User: How does a helical binder grip a surface where exposed hydrophobic side chains lie among charged residues and open loop backbone? The target is a bacterial lipoprotein with a Yx(FWY)xxD motif, and the binder is an 87-residue minibinder.

Target: MKKLLLTSVLLASVTMTSYANTSDNASSVSQNSTQSVPVSTLNGLLTDKNGMTLYTFDKDIANSGKSVCNDECAIYWPPLFAKDNAINDGDYSVITRDDGKKQWAFKGKPLYYWIKDKKVGDTTGDGFRNIWRIVKP

Starting binder: QSDEELDAKLSPEERELSMKALMEMMEKQQKVLKALEKDDPKYQELFNEFNDVIEEKYSKIKSRIMKKEAYKMMQSLMQKVQEKQQQ

Structure prediction before any mutation:
Amino acid sequence: MKKLLLTSVLLASVTMTSYANTSDNASSVSQNSTQSVPVSTLNGLLTDKNGMTLYTFDKDIANSGKSVCNDECAIYWPPLFAKDNAINDGDYSVITRDDGKKQWAFKGKPLYYWIKDKKVGDTTGDGFRNIWRIVKP
Amino acid sequence: QSDEELDAKLSPEERELSMKALMEMMEKQQKVLKALEKDDPKYQELFNEFNDVIEEKYSKIKSRIMKKEAYKMMQSLMQKVQEKQQQ
């Protein structure tokens, strides 16, 4: 079973690079748009690719497609941003924030950093105000 | 009421403190951006310093216009840092 791999931008006249899209059409994924989720694990915890801890927010409703951590909240808890062409992959999904930026979610819960974590392995946001959680995937 | 109308109600002191906070954030932002442009691995330490200023000063910004600017600055810089980390 094959997937259609082409972005509308790739329909310009650069057809040689679009043969990854021989089925033709409209498959819009390029290798640079990569489907890989920018998430890893370290010591059993969900992290970004560099090992920085990711968090969920208990006030976010799983699978709502929304983050309720906006404005000042998102300054202290920066979103794990998704690229505009990111697509869902397994337990990972992409939501659209109120400002139009994309954010990764795990099991329907949007993912965030904590501004006070300074290095790989820091988990200083876990349990903050009893509503911010590390993730054990 | 618009942000301009609300900001017009700030005292001179509130406006000055808001501007000083935003200027300090901008100074730290520029150091991170310069390090990113030069591919300098110290960008992570400089970004931690920027985050320290945000943590200390962001809530002290009373101007709605300046607070929106600080918000955009943080989000834009975080995106650039995330992009660099994923190269």

Expert: It has to cover the greasy patches while leaving polar groups with partners or water. All structures and outcomes here are computed from models, not measured. Each variant is compared with the working design, the best so far.

User: What do Q75L and Q85L do?

Expert: In binder helix 4, Gln75 hydrogen-bonds to the target's Ala74 backbone, and Gln85 grazes target Asp48, Asn50 and Tyr113. The pair is predicted to be harmless, but is not kept. Both leucines only skim the target, and a new hydrogen bond from binder Gln79 to target Lys101 may offset the lost one.

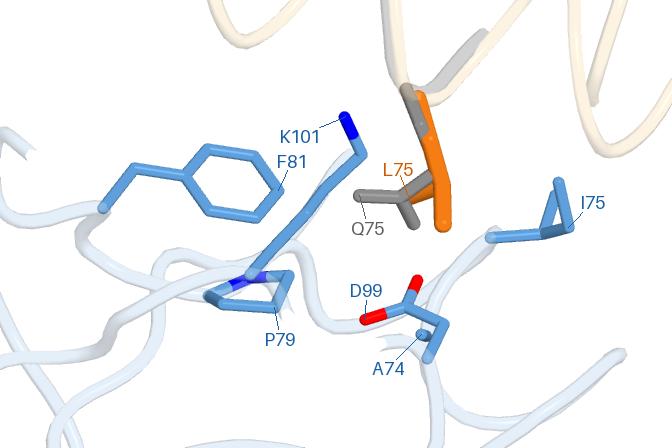
Q75L near target Ala74, Pro79 and Phe81, with the old side chain gray, the new orange and target residues blue. Throughout, dashed lines are the polar contacts of just the one model drawn; some don't hold up in repeat predictions, and the text doesn't count them.

User: And Q75I with Q82M?

Expert: Besides Gln75's bond, this affects binder Gln82, which hydrogen-bonds to the backbone of target Pro79 and Phe81 and rests against Phe81 and Tyr113. The modelled interface deteriorates sharply. Ile75 meets target Phe81 and Lys101, and Met82 meets target Leu80 and Phe81. Hydrophobic contact probably cannot repay the lost bonds, though neither edit is isolated.

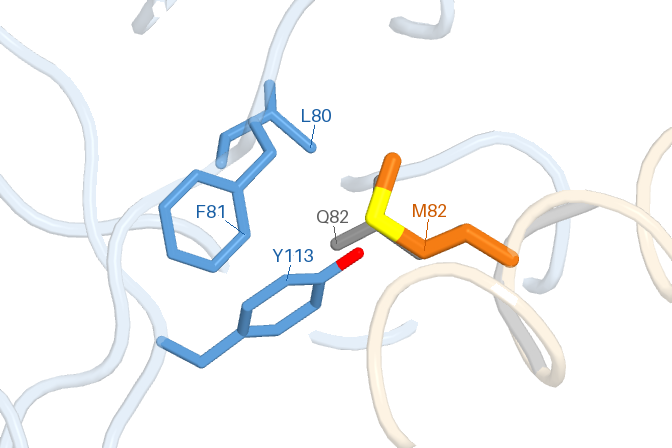
Q82M near target Leu80, Phe81 and Tyr113, with the old binder laid onto the new pose.

User: What about N51K and Q86L?

Expert: Binder Asn51, in helix 3, touches target Ile115, while Gln86, near the binder's end, touches target Pro38. Together the edits are predicted to be helpful, and both enter the working design. Lys51 keeps its neighbor, reaches target Lys118 and hydrogen-bonds to the Asp117 backbone; Leu86 adds target Lys49. Either added reach could explain the gain.

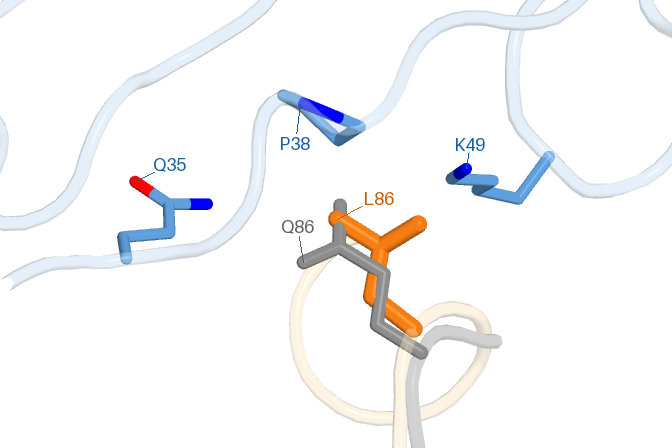
Q86L beside target Gln35, Pro38 and Lys49.

User: How does Y71S fare?

Expert: Binder Tyr71, in helix 4, lies against target Asp71 and Ile75. The modelled interface holds steady, and the working design stays. Serine still touches Ile75, so the ring seems dispensable, even though binder Met78 loses some contact.

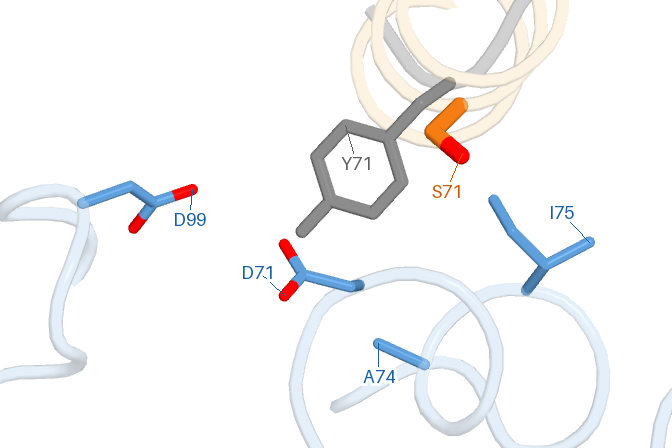
Y71S beside target Asp71 and Ile75.

User: And E55A?

Expert: Binder Glu55, in helix 3, forms a salt bridge with target Lys116. The modelled interface improves, so the edit is carried forward. Alanine still touches Lys116. The contacts don't explain the gain, but an exposed salt bridge may be worth little, and alanine favors helices.

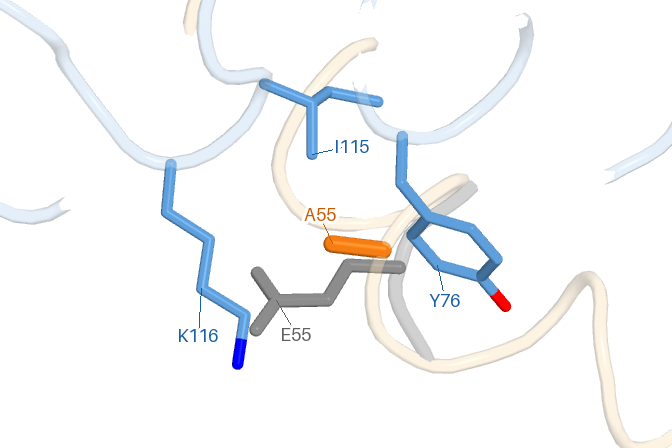
E55A near target Tyr76, Ile115 and Lys116.

User: What happens with K51A and Q82Y?

Expert: Both binder residues bond to target backbone, Lys51 at Asp117 and Gln82 at Pro79 and Phe81. This variant is predicted to be very harmful. Ala51 retains only target Ile115, and Tyr82 moves to target Pro38, Ala82 and Lys83 as the binder shifts. Losing anchors on both helices is the likely cause.

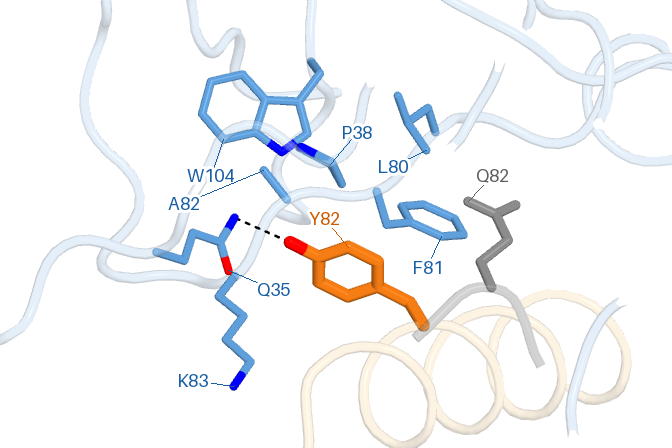
Q82Y among target Pro38, Phe81, Ala82 and Lys83.

User: And Q29M with L86Q?

Expert: Binder Gln29, in helix 2, has no lasting target contact; Leu86 touches target Pro38, Asp48 and Lys49, bonding to the last through its own backbone. The edits are predicted to be harmless and are not adopted. Met29 stays unengaged and Gln86 keeps only Pro38. The binder resettles, perhaps compensating as its Ile54 reaches target Ile75.

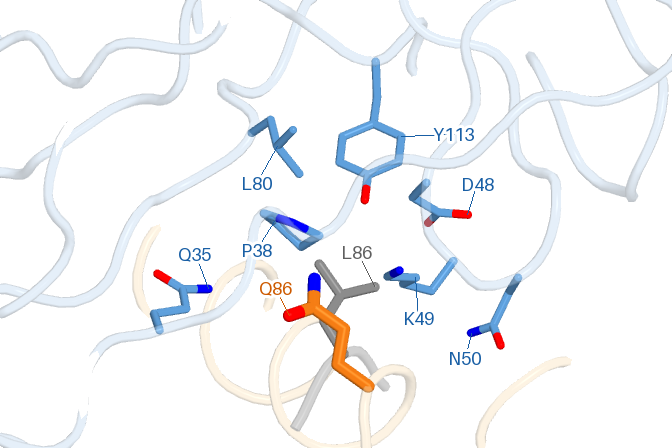
L86Q near target Pro38, Asp48 and Lys49.

User: What about M78I and Q82V?

Expert: Binder Met78 rests on target Pro78, one helical turn from Gln82 and its backbone bonds. The modelled interface deteriorates greatly. Ile78 touches target Ile75 and Pro78, while Val82 keeps target Phe81 and Tyr113 but cannot make the bonds. That loss may be responsible, along with placing two beta-branched residues in a helix.

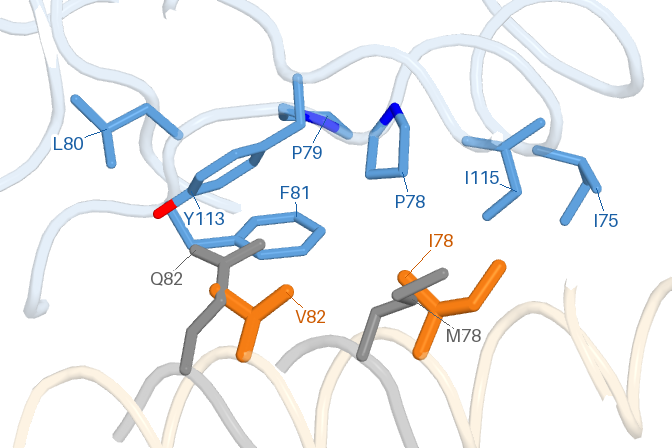
Q82V and M78I near target Ile75, Pro78, Phe81 and Tyr113.

User: And Y58V?

Expert: Binder Tyr58, in helix 3, leans on target Glu72 and Ile75. The edit is predicted to be harmful. Valine touches target Tyr76 instead, and is probably too short to cover the same surface.

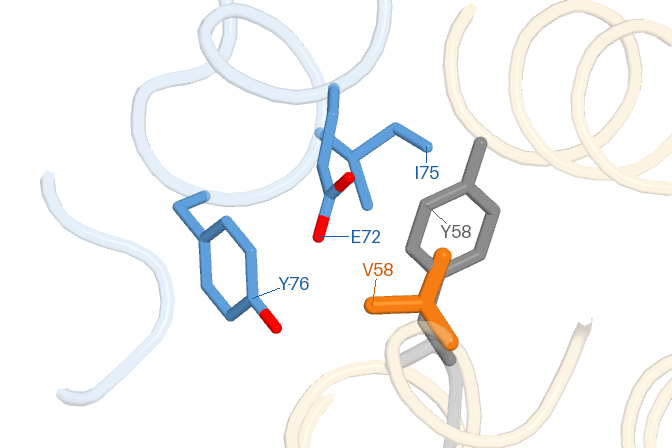
Y58V beside target Glu72, Ile75 and Tyr76.

User: What do S59H and M78F do?

Expert: Binder Ser59 brushes target Glu72 and Tyr76, and Met78 sits on target Pro78. The modelled interface is about as good as before, so neither is kept. His59 remains peripheral, while Phe78 adds target Tyr113 and Ile115. The binder shifts and its Gln82 loses the bond to target Pro79, possibly cancelling the extra packing.

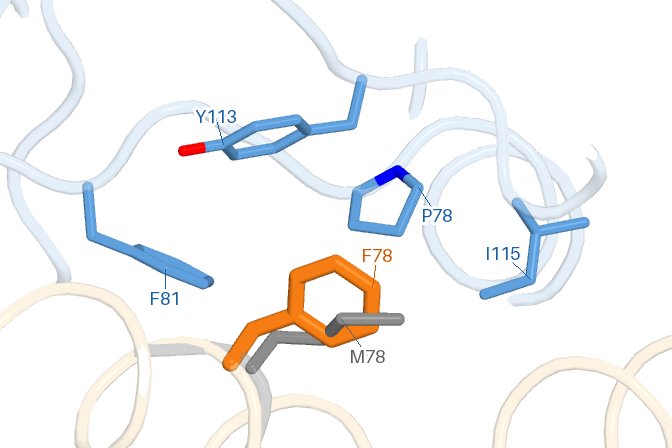
M78F near target Pro78, Tyr113 and Ile115, with the old binder laid onto the new pose.

User: And K51F with M74L?

Expert: Binder Lys51 touches target Ile115 and bonds to Asp117; binder Met74 contacts target Ile75 and Ile115. The pair is predicted to be severely harmful. The binder cannot be placed reliably, so there are no contacts to explain why.

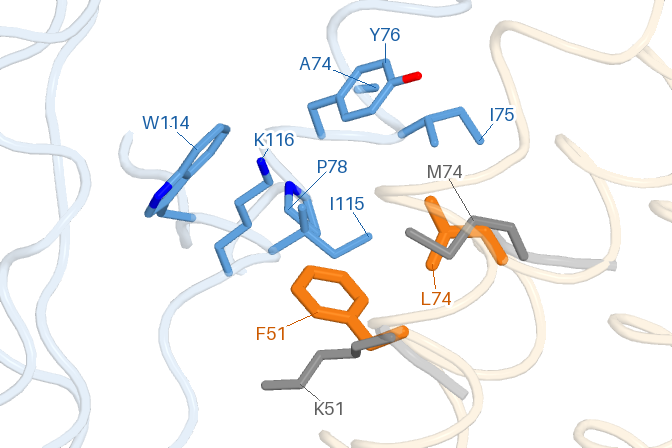
K51F and M74L laid onto the earlier pose, near target Ile75 and Ile115.

User: How about I54Y and S59G?

Expert: In binder helix 3, Ile54 touches target Ile115, and Ser59 skims target Glu72 and Tyr76. The modelled interface deteriorates badly, leaving no trustworthy arrangement. Tyrosine might crowd the site or glycine loosen the helix, but both are conjecture.

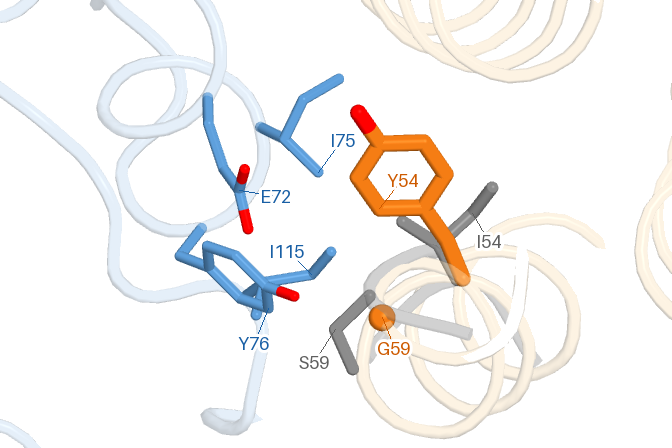
I54Y and S59G laid onto the earlier pose, near target Glu72, Tyr76 and Ile115.

User: And N48D with Y58H?

Expert: Binder Asn48 hydrogen-bonds to the target's Lys118 backbone, and Tyr58 covers target Glu72 and Ile75. These edits are predicted to be very harmful. His58 keeps those neighbors, but Asp48 disengages, plausibly because aspartate cannot donate a hydrogen bond. Histidine may share the blame.

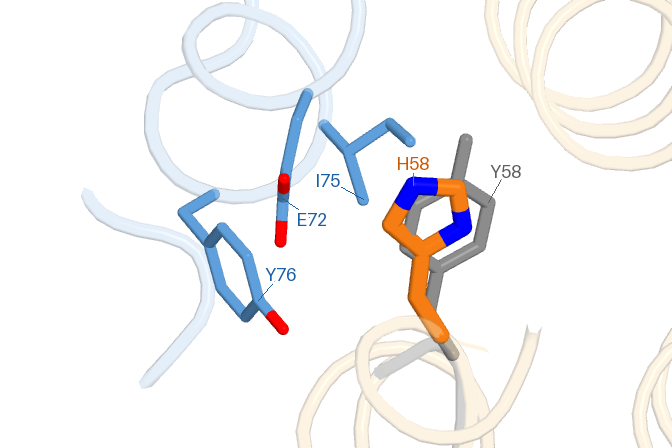
Y58H beside target Glu72, Ile75 and Tyr76.

User: What about Q75W and L86V?

Expert: Binder Gln75 bonds to target Ala74, and Leu86 lies against target Pro38, Asp48 and Lys49. The modelled interface deteriorates steeply. Trp75 spreads over target Ala74, Pro79, Phe81, Arg97 and Lys101, while Val86 hardly reaches target Gln35 and Pro38. The ring's wider coverage apparently fails to make up for lost bonds and a looser helix end.

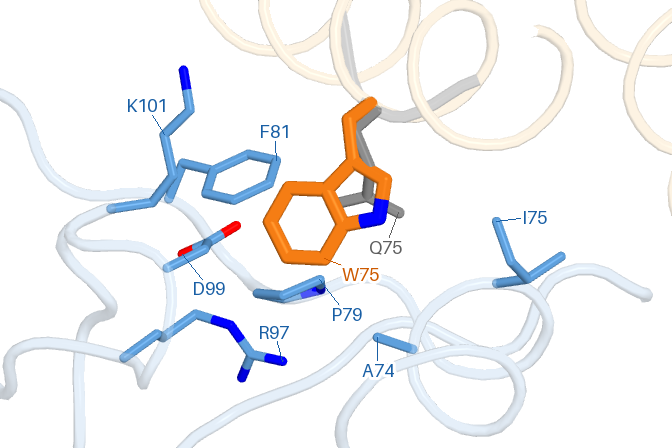
Q75W near target Ala74, Phe81 and Arg97, with the old binder laid onto the new pose.

User: And S59G with M74Y?

Expert: Binder Ser59 lightly touches target Glu72 and Tyr76, and Met74 spans target Ile75 and Ile115. The combination is predicted to be harmless, and the working design stands. Gly59's backbone bonds to target Tyr76, and Tyr74 adds target Pro78. Glycine's acceptance here suggests that I54Y was the larger problem earlier.

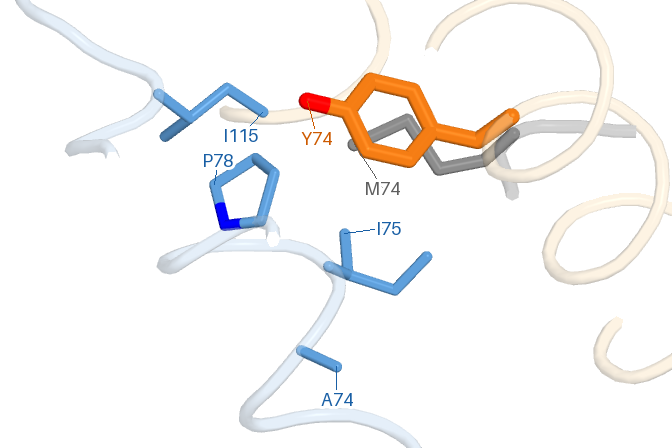
M74Y among target Ile75, Pro78 and Ile115.

User: What do A55E and Q79E do?

Expert: Binder Ala55 touches target Lys116, and Gln79 touches target Phe81 and Lys101. The modelled interface deteriorates. In a shifted pose, each glutamate forms a salt bridge with its neighboring lysine. Those pairings may not repay the cost of stripping water from the charges.

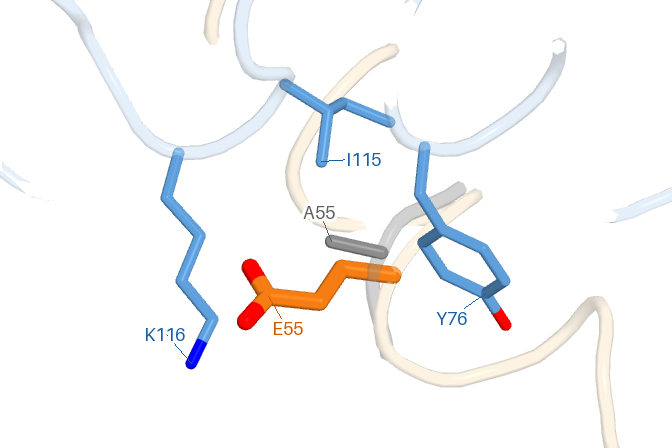
A55E near target Tyr76, Ile115 and Lys116.

User: And M74A with L86Q?

Expert: Binder Met74 contacts target Ile75 and Ile115, and Leu86 contacts target Pro38, Asp48 and Lys49. The pair is predicted to be helpful and joins the working design. Ala74 just grazes target Ile75, while Gln86 keeps target Pro38 and hydrogen-bonds to Gln35. The binder repositions, bringing its Met19 and Met26 onto target Leu6 and Val9. Since L86Q made no difference alongside Q29M, the smaller alanine may be what permits this fit.

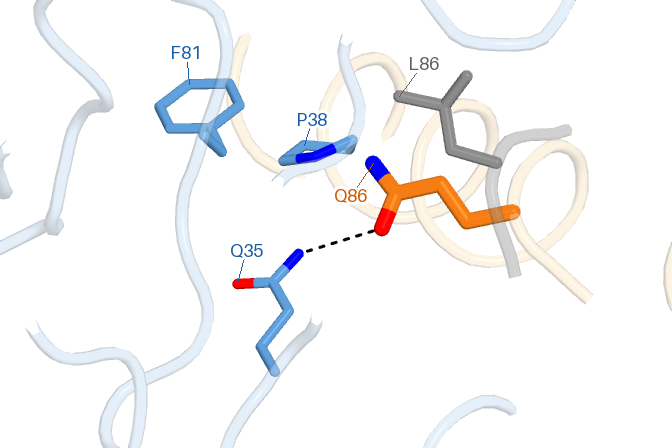
L86Q near target Gln35 and Pro38, with the old binder laid onto the new pose.

User: How about L33E and Q86N?

Expert: Binder Leu33, in helix 2, makes no consistent target contact, while Gln86 engages target Gln35 and Pro38. The modelled interface neither improves nor deteriorates, and the edits are left out. Glu33 stays free, and Asn86 keeps Pro38 and bonds to the target's Lys49 backbone. The pose changes and the helix 2 contacts vanish, suggesting they are not essential.

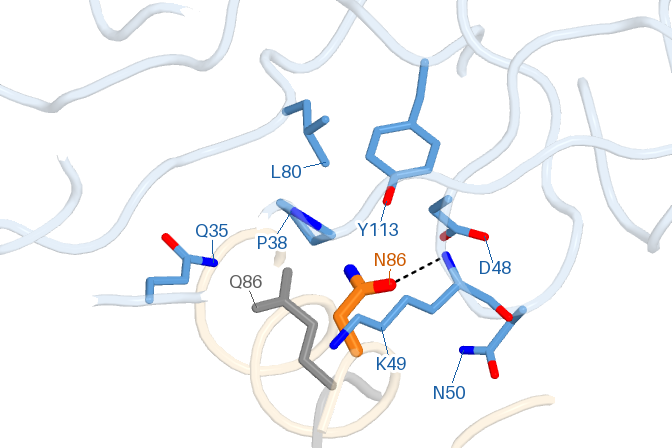
Q86N near target Gln35, Pro38 and Lys49.

User: Which design is best overall?

Expert: The one carrying N51K, E55A and M74A, with position 86 back at glutamine. Its modelled interface is confidently placed and improves greatly on the start.

Final binder: QSDEELDAKLSPEERELSMKALMEMMEKQQKVLKALEKDDPKYQELFNEFKDVIAEKYSKIKSRIMKKEAYKMAQSLMQKVQEKQQQ

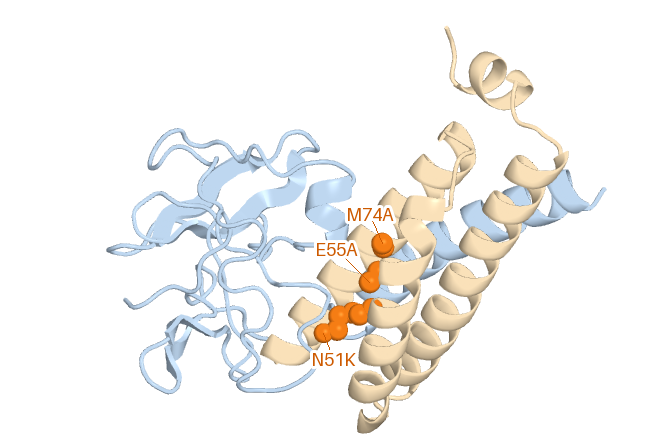
The final complex, with the target pale blue, the binder pale orange and side chains that differ from the start as orange spheres.

User: What does this target want from a binder?

Expert: The predictions favor side chains on binder helices 3 and 4 that hydrogen-bond to the target's loop backbone: Gln82 to Pro79 and Phe81, Asn48 to Lys118, and Lys51 to Asp117. Variants replacing these fare far worse, though each carries a second edit. Between those anchors, binder Ile54, Tyr58 and Met78 supply hydrophobic cover for target Ile75, Pro78 and Ile115, with tyrosine preferred over valine at 58.

Alanine is favored at binder position 55 and, alongside Gln86, at 74, while 59, 71 and 86 tolerate some variety. The predictions argue against trading backbone bonds for hydrophobic bulk, against adding glutamates merely to pair with target lysines, and probably against a large ring at 54.